# Tuning a minibinder against a DUF1465 family protein

The target is a DUF1465 family protein from Rhodospirillales.

Target sequence: MSATVEFFDRTMMEAMALLAETRRYLIDRSESERKGMPIETGLAASMESMRLVARLTQVLAWLLTHRAVHAGEMNLIEATRPDRRLGGRELCLNTQGEDDPDMPEELRNLLARSLSLYRRIARLDEQAAQRAVEQLRKNELTYPGKGA

Starting binder: MKKKKKIDKELQELLIDIIDAFLEQMEFVEKHGNFSDEYSKLLKKLKKLFKKAAKEIYKEKKKEEKKKE

Backbone model:
Amino acid sequence: MSATVEFFDRTMMEAMALLAETRRYLIDRSESERKGMPIETGLAASMESMRLVARLTQVLAWLLTHRAVHAGEMNLIEATRPDRRLGGRELCLNTQGEDDPDMPEELRNLLARSLSLYRRIARLDEQAAQRAVEQLRKNELTYPGKGA
Amino acid sequence: MKKKKKIDKELQELLIDIIDAFLEQMEFVEKHGNFSDEYSKLLKKLKKLFKKAAKEIYKEKKKEEKKKE
Repeated sequence: MSATVEFFDRTMMEAMALLAETRRYLIDRSESERKGMPIETGLAASMESMRLVARLTQVLAWLLTHRAVHAGEMNLIEATRPDRRLGGRELCLNTQGEDDPDMPEELRNLLARSLSLYRRIARLDEQAAQRAVEQLRKNELTYPGKGA
Repeated sequence: MKKKKKIDKELQELLIDIIDAFLEQMEFVEKHGNFSDEYSKLLKKLKKLFKKAAKEIYKEKKKEEKKKE
């Protein structure tokens, strides 16, 4: 699927709205919910809250980088270097929290929505990396020795 | 008003509060969690992952300001 400027704008707004909901949850509800839980459950909820934040910030960082690519401000090769790829796949694709009935309902909802978003960006990240490989191969065929 | 700048400003304001909230969750885990094993490793990974993303978001702002000059 090819990403467009309209798609980036809508996805950015979706991610920001979810981050704002997450902020409200963490500031307003998270601590009081932990106080009502066994300590082990509260620890798990806090770890899942951190996973939620990590998912959303990875998504937003990726979107900003690739918005810059579409604006001509960064080239695709730079944007798909290993250190700029969507990170934390093992951590962020873990579904333990949203599948745990002991987790607060609002947290589970935010986790599920953040996972859906993270998975969509993960697919785009793979596609972008494939396009970068194709571009590098094309550059080498046209200008041998300049790609270094 | 430029849509790109409004979004970036809103994101940075959100990120300030999110950093504080993330640190509060981390402090809770550090205070009450088991130091030895899975929680400690998971906490380190989450902290590193979050810091990387936050740096990348602020890097975009710095690049934007340089273009203005």

None of these binders was made or tested, so every structure and binding effect is a prediction.

## Mutant 1

Should Leu11Tyr, Met26Glu and Phe28Glu be considered a downgrade from the starting binder?

Result: Yes, a large predicted downgrade. The original side chains all touch hydrophobic parts of the target, including Met16, Leu43 and Met50. Adding two charges and a bulky ring probably suits that surface poorly, but the mutant cannot be placed reliably enough to show its new contacts.

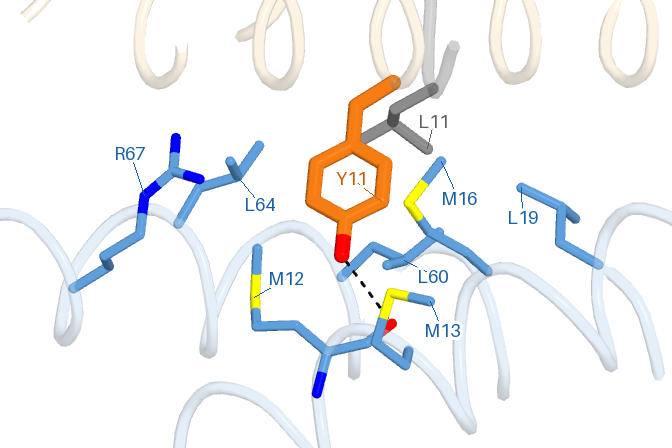
Leu11Tyr near target Met16, Leu60 and Leu64, with the old side chain gray, the new one orange and target residues blue. Each close-up shows one of several predicted models, with close polar atoms joined by dashes; the discussion ignores those that don't recur across predictions.

## Mutant 2

What is the expected affinity change for Phe28Tyr, Lys45Arg and Leu49Val?

Result: A predicted increase, making this the running best. Lys45 only grazes target Leu91, whereas Arg45 rests against it and forms a salt bridge with target Glu90. Tyr28 keeps target Arg34 and Leu43, and Val49 keeps target Gln58 and Gly88, though both shed other contacts. Arginine's longer reach is a plausible but unproven source of the gain.

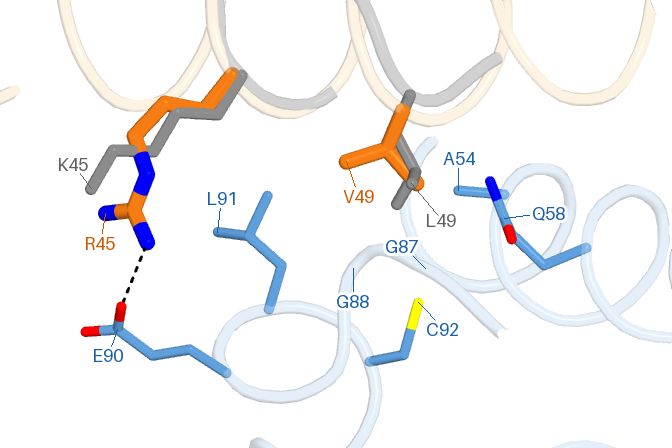
Leu49Val and Lys45Arg beside target Gln58, Gly88, Glu90 and Leu91.

## Mutant 3

Good or bad for binding: Ile7Met, Ala21Leu and Gly33Ser?

Result: Good, as predicted, and all three carry forward into the running best. Ala21 reaches only target Leu26, while Leu21 also covers Arg23 and Ile27, perhaps burying more nonpolar surface. Met7 swaps target Met13 for Met12 and keeps Met16, and Ser33 settles against target Leu43. The gain comes despite a lost salt bridge between binder Glu24 and target Arg34.

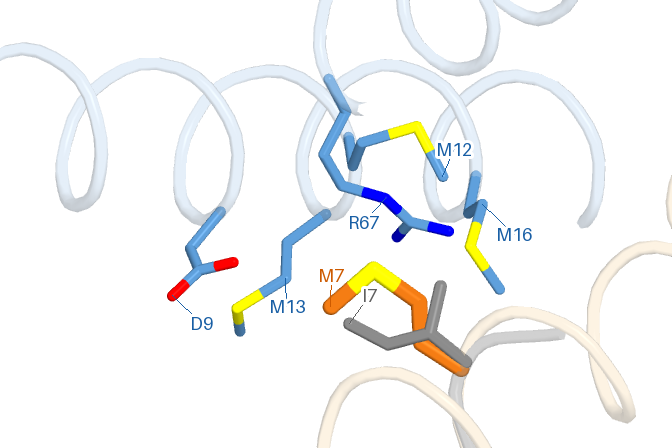
Ile7Met among target Met12, Met13 and Met16.

## Mutant 4

Are Lys41Glu, Lys52Asp and Glu60Ile a downgrade from the running best?

Result: No, essentially a lateral move in predicted binding. Position 41 stays off the target. Asp52 gives up lysine's hydrogen bond to the backbone of target Asp83, while Ile60 picks up target Leu64 and Thr65. These effects may cancel or simply be small, and the mutations are not kept.

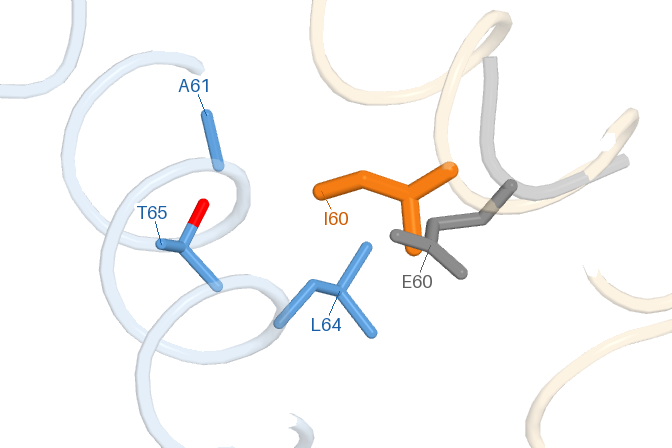
Glu60Ile near target Ala61, Leu64 and Thr65.

## Mutant 5

How is affinity expected to change with His32Asn, Leu43Val and Lys52Asp?

Result: No predicted change to speak of. Asn32 preserves histidine's contact with target Ile39. The shorter Val43 largely withdraws from target Met47 and Met50, and Asp52 again loses target Asp83, suggesting that these contacts are dispensable here.

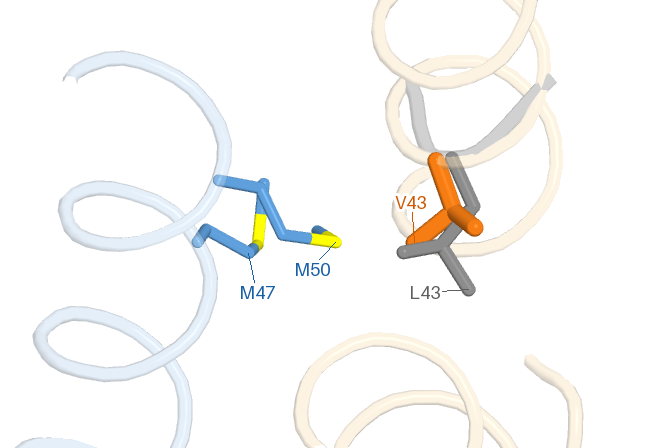
Binder Leu43Val facing target Met47 and Met50.

## Mutant 6

Are Asp8Met, Ser33Asn and Phe50Ile good or bad for binding?

Result: Neither, by prediction. Met8 trades a salt bridge with target Arg67 for contact with Leu64, and Asn33 only brushes target Leu43. Ile50 keeps target Val53 and exchanges Thr57 for Ala54, so a hydrophobic side chain without a ring may suffice there.

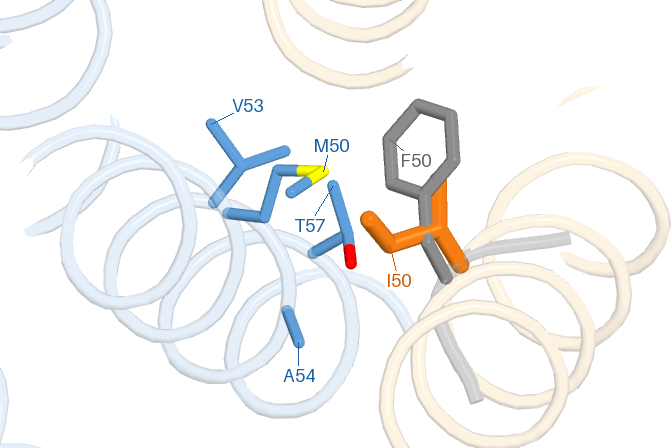
Phe50Ile beside target Val53, Ala54 and Thr57.

## Mutant 7

Do Leu21Tyr, Tyr39Lys and Ile57Trp amount to a downgrade from the running best?

Result: Yes, a steep predicted downgrade. Lys39 loses tyrosine's contacts with target Leu43 and Met47, and Trp57 loses isoleucine's with target Ala61 and Leu64. Tyr21 gains a hydrogen bond to target Ser30 but leaves Arg23 and Ile27. Poorer hydrophobic packing across these sites is the likely cost.

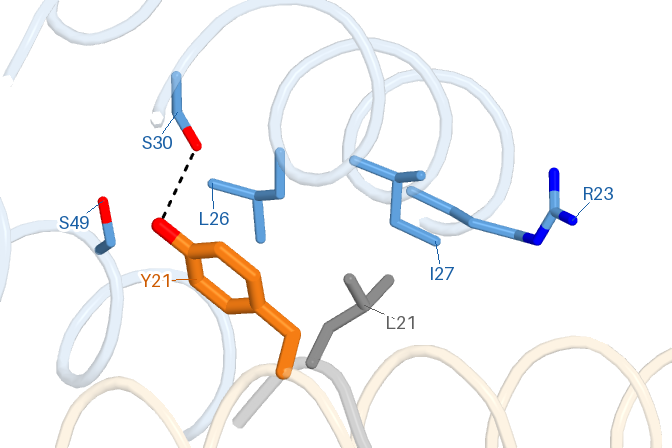
Leu21Tyr near target Arg23, Leu26, Ile27 and Ser30.

## Mutant 8

What affinity change should we expect from Phe22Trp, Tyr39Leu and Val49Thr?

Result: A large predicted decrease. Trp22 still meets target Met50 and Val53, Leu39 keeps target Met47 but loses Leu43, and Thr49 trades target Gly88 for Ala54 while holding Gln58. Such modest contact changes do not explain the size of the drop.

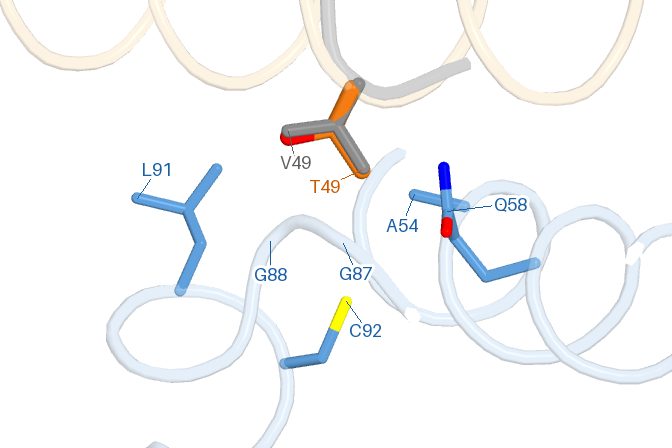
Val49Thr among target Ala54, Gln58 and Gly88.

## Mutant 9

Good or bad for binding: Phe22Tyr, Leu42Val and Ala54Asp?

Result: Very bad, as modelled. The binder shifts on the target. Tyr22 stays on target Met50 and Val53, Val42 meets target Ala54 instead of Met47, and Asp54 finds no stable partner. A hydroxyl in a greasy patch could be costly, though any of the three mutations might drive the shift.

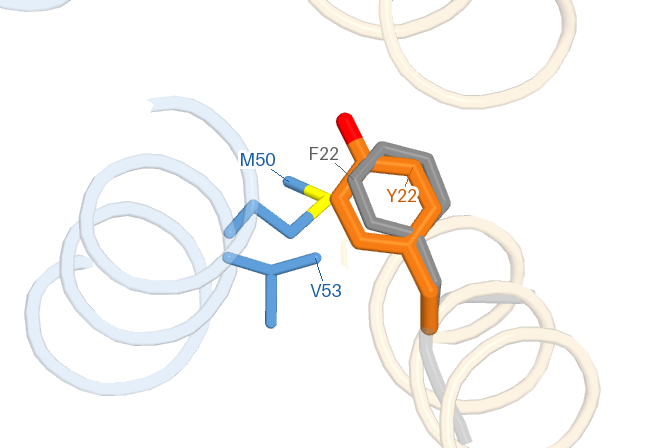
Phe22Tyr against target Met50 and Val53.

## Mutant 10

Should Asp8Asn, Arg45Lys and Lys52Glu count as a downgrade from the running best?

Result: No, the predicted move is sideways. Position 8 loses its salt bridge to target Arg67, position 45 its bridge to target Glu90, and position 52 its hydrogen bond to target Asp83. These polar links seem to add little, which cautions against crediting Arg45 alone for mutant 2.

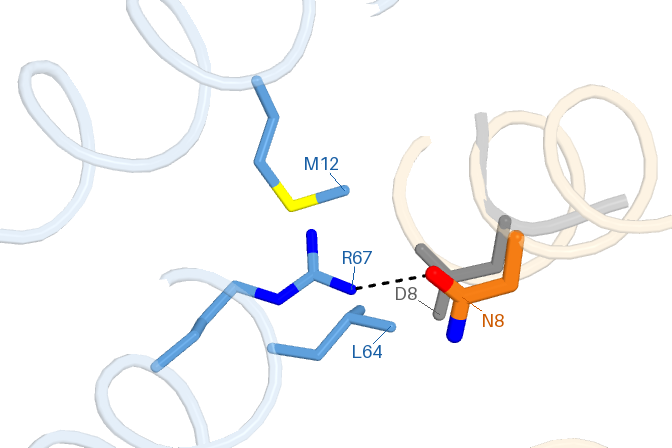
Asp8Asn near target Met12, Leu64 and Arg67.

## Mutant 11

What is the expected affinity change for Leu14Tyr, Leu15Val and Ala53Gly?

Result: A predicted decrease. Tyr14 retains target Ala20 and Arg23 but loses Leu19, while position 15 makes only glancing contact either way. Gly53 lacks the methyl group that sits against target Thr57 and Gln58, and glycine may also loosen the binder's second helix.

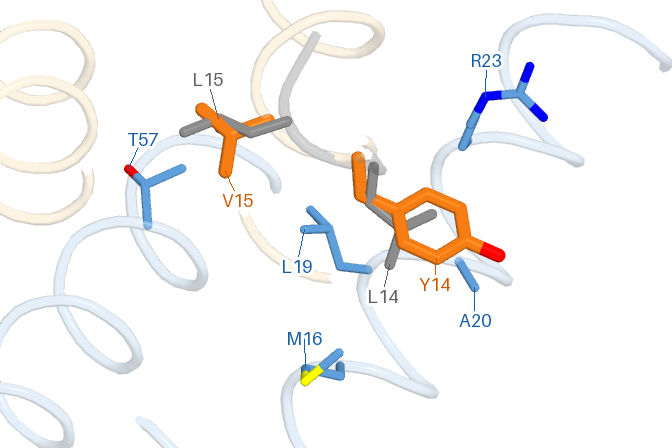
Leu14Tyr and Leu15Val beside target Leu19, Ala20 and Arg23.

## Mutant 12

Do Asp8His, Phe22Leu and Leu46Tyr help or hurt binding?

Result: Neither, in the prediction. His8 leaves target Arg67 for Leu64, and Leu22 maintains contact with target Met50 and Val53. Tyr46 keeps leucine's partners and adds target Met47 and Ala54, but binder Gln25 loses some packing, possibly offsetting the wider coverage.

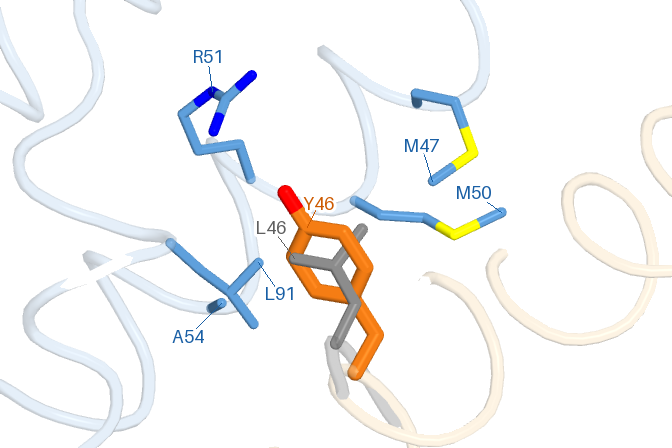
Leu46Tyr among target Met47, Met50, Arg51, Ala54 and Leu91.

## Mutant 13

Are Met7Val, Gln25Ser and Leu42Ile a step down from the running best?

Result: Yes, a predicted downgrade. Val7 and Ile42 keep the same partners as before. Gln25, however, hydrogen bonds to target Ser30, Arg34 and Ser46, whereas Ser25 retains only a contact with target Met50. Serine is probably too short to span that polar cluster.

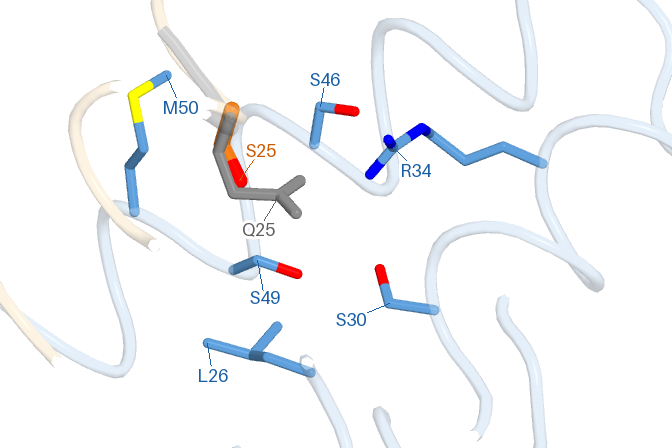
Gln25Ser facing target Ser30, Arg34, Ser46 and Met50.

## Mutant 14

How is affinity expected to respond to Glu10Tyr, Leu11Tyr and Leu46Val?

Result: With a predicted decrease. Tyr11 keeps target Met16 but loses Leu60, Val46 loses target Arg51, and Tyr10 merely skims the surface. Binder Met7 also comes away from target Met12 and Met16, hinting that the ring at position 11 disturbs this end of the helix.

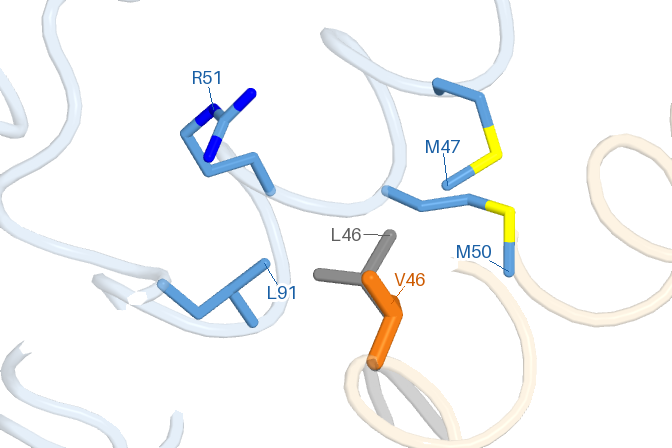
Leu46Val near target Met50, Arg51 and Leu91.

## Mutant 15

Good or bad for binding: Asp8Tyr, Phe50His and Ile57Leu?

Result: Bad, as computed. The binder changes position, with His50 leaving target Val53 and Thr57, and Leu57 leaving target Ala61 and Leu64. Tyr8 replaces the salt bridge to target Arg67 with a hydrogen bond. Since isoleucine is tolerated at binder position 50, histidine's polarity may be part of the problem.

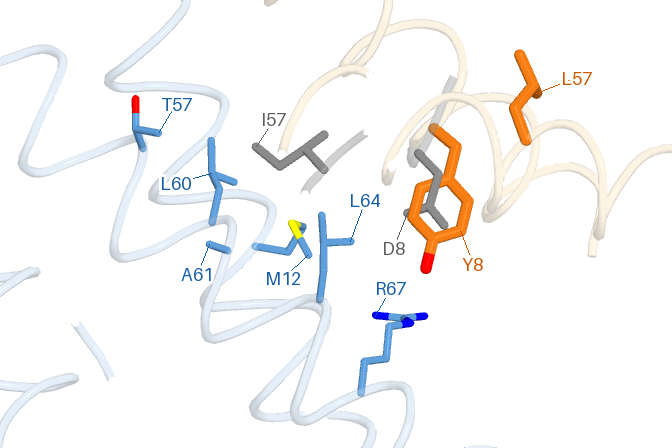
Asp8Tyr and Ile57Leu near target Ala61, Leu64 and Arg67.

## Mutant 16

Would Met7Gln, Met26Ala and Ala54Val be a downgrade from the running best?

Result: No, predicted binding is about level. Gln7 still lies along target Met12 and Met16 and adds a hydrogen bond to Arg67. Ala26 still reaches target Met50, and Val54 has no lasting contact. Neither of these binder methionines appears essential.

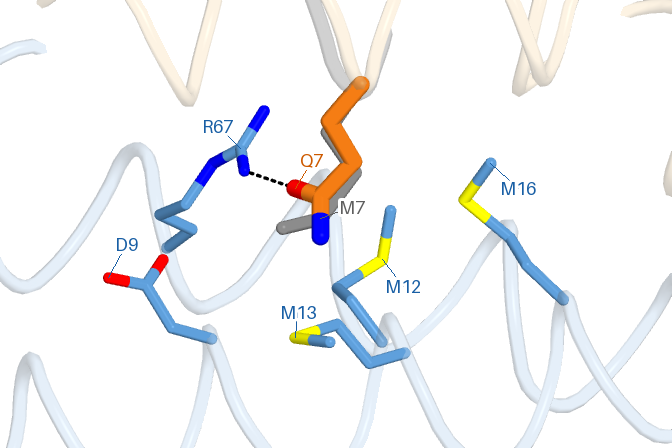
Met7Gln beside target Met12, Met16 and Arg67.

## Mutant 17

What is the expected affinity change for Asp17Trp, Leu21Asp and Leu43Val?

Result: A large predicted decrease. Trp17 spreads over target Arg23, Leu26 and Ile27 but forfeits the salt bridge to Arg23, while Asp21 scarcely reaches that patch. Val43 loses target Met50, but the same mutation is tolerated in mutant 5. That points toward positions 17 and 21, perhaps the new charge beside a hydrophobic surface.

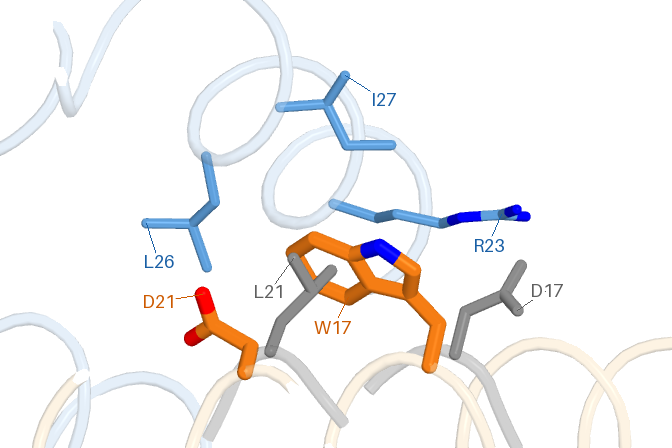
Asp17Trp and Leu21Asp facing target Arg23, Leu26 and Ile27.

## What this target wants

The best design overall is mutant 3, predicted to bind far better than the start. It carries Ile7Met, Ala21Leu, Phe28Tyr, Gly33Ser, Lys45Arg and Leu49Val.

Final binder: MKKKKKMDKELQELLIDIIDLFLEQMEYVEKHSNFSDEYSKLLKRLKKVFKKAAKEIYKEKKKEEKKKE

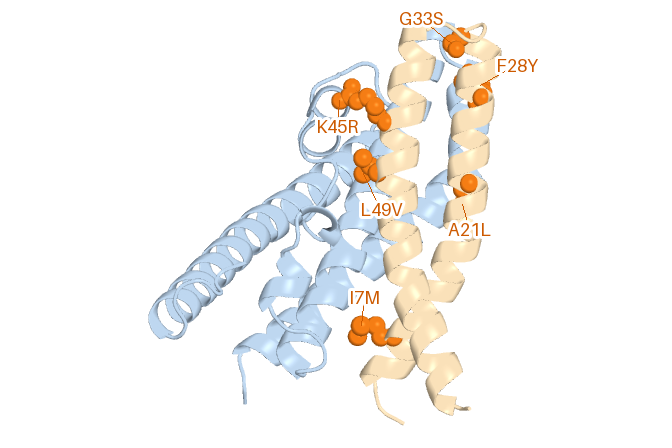
The final complex, with the target pale blue, the binder pale orange and side chains that differ from the start as orange spheres.

The predictions favor a well-fitted hydrophobic face across both binder helices, although grouped mutations make each position's role an inference. On the first helix, that means leucines at 11, 14 and 21, against target Met16, Leu19 and Leu26, and phenylalanine or leucine at 22, against target Met50 and Val53. On the second, it means Tyr39 and Leu42 over target Met47, leucine or tyrosine at 46, phenylalanine or isoleucine at 50, alanine at 53, and Ile57 against target Ala61 and Leu64.

Among the binder's polar residues, the predictions favor keeping Gln25 with its hydrogen bonds, and possibly Asp17 opposite target Arg23. The charged contacts at binder positions 8, 45 and 52 look replaceable.

The mutants with weaker predicted binding suggest what to avoid in the binder: new charges on the hydrophobic face, tyrosine at 11 or 14, tyrosine or tryptophan at 22, histidine at 50, and shorter side chains at 25, 46 or 53.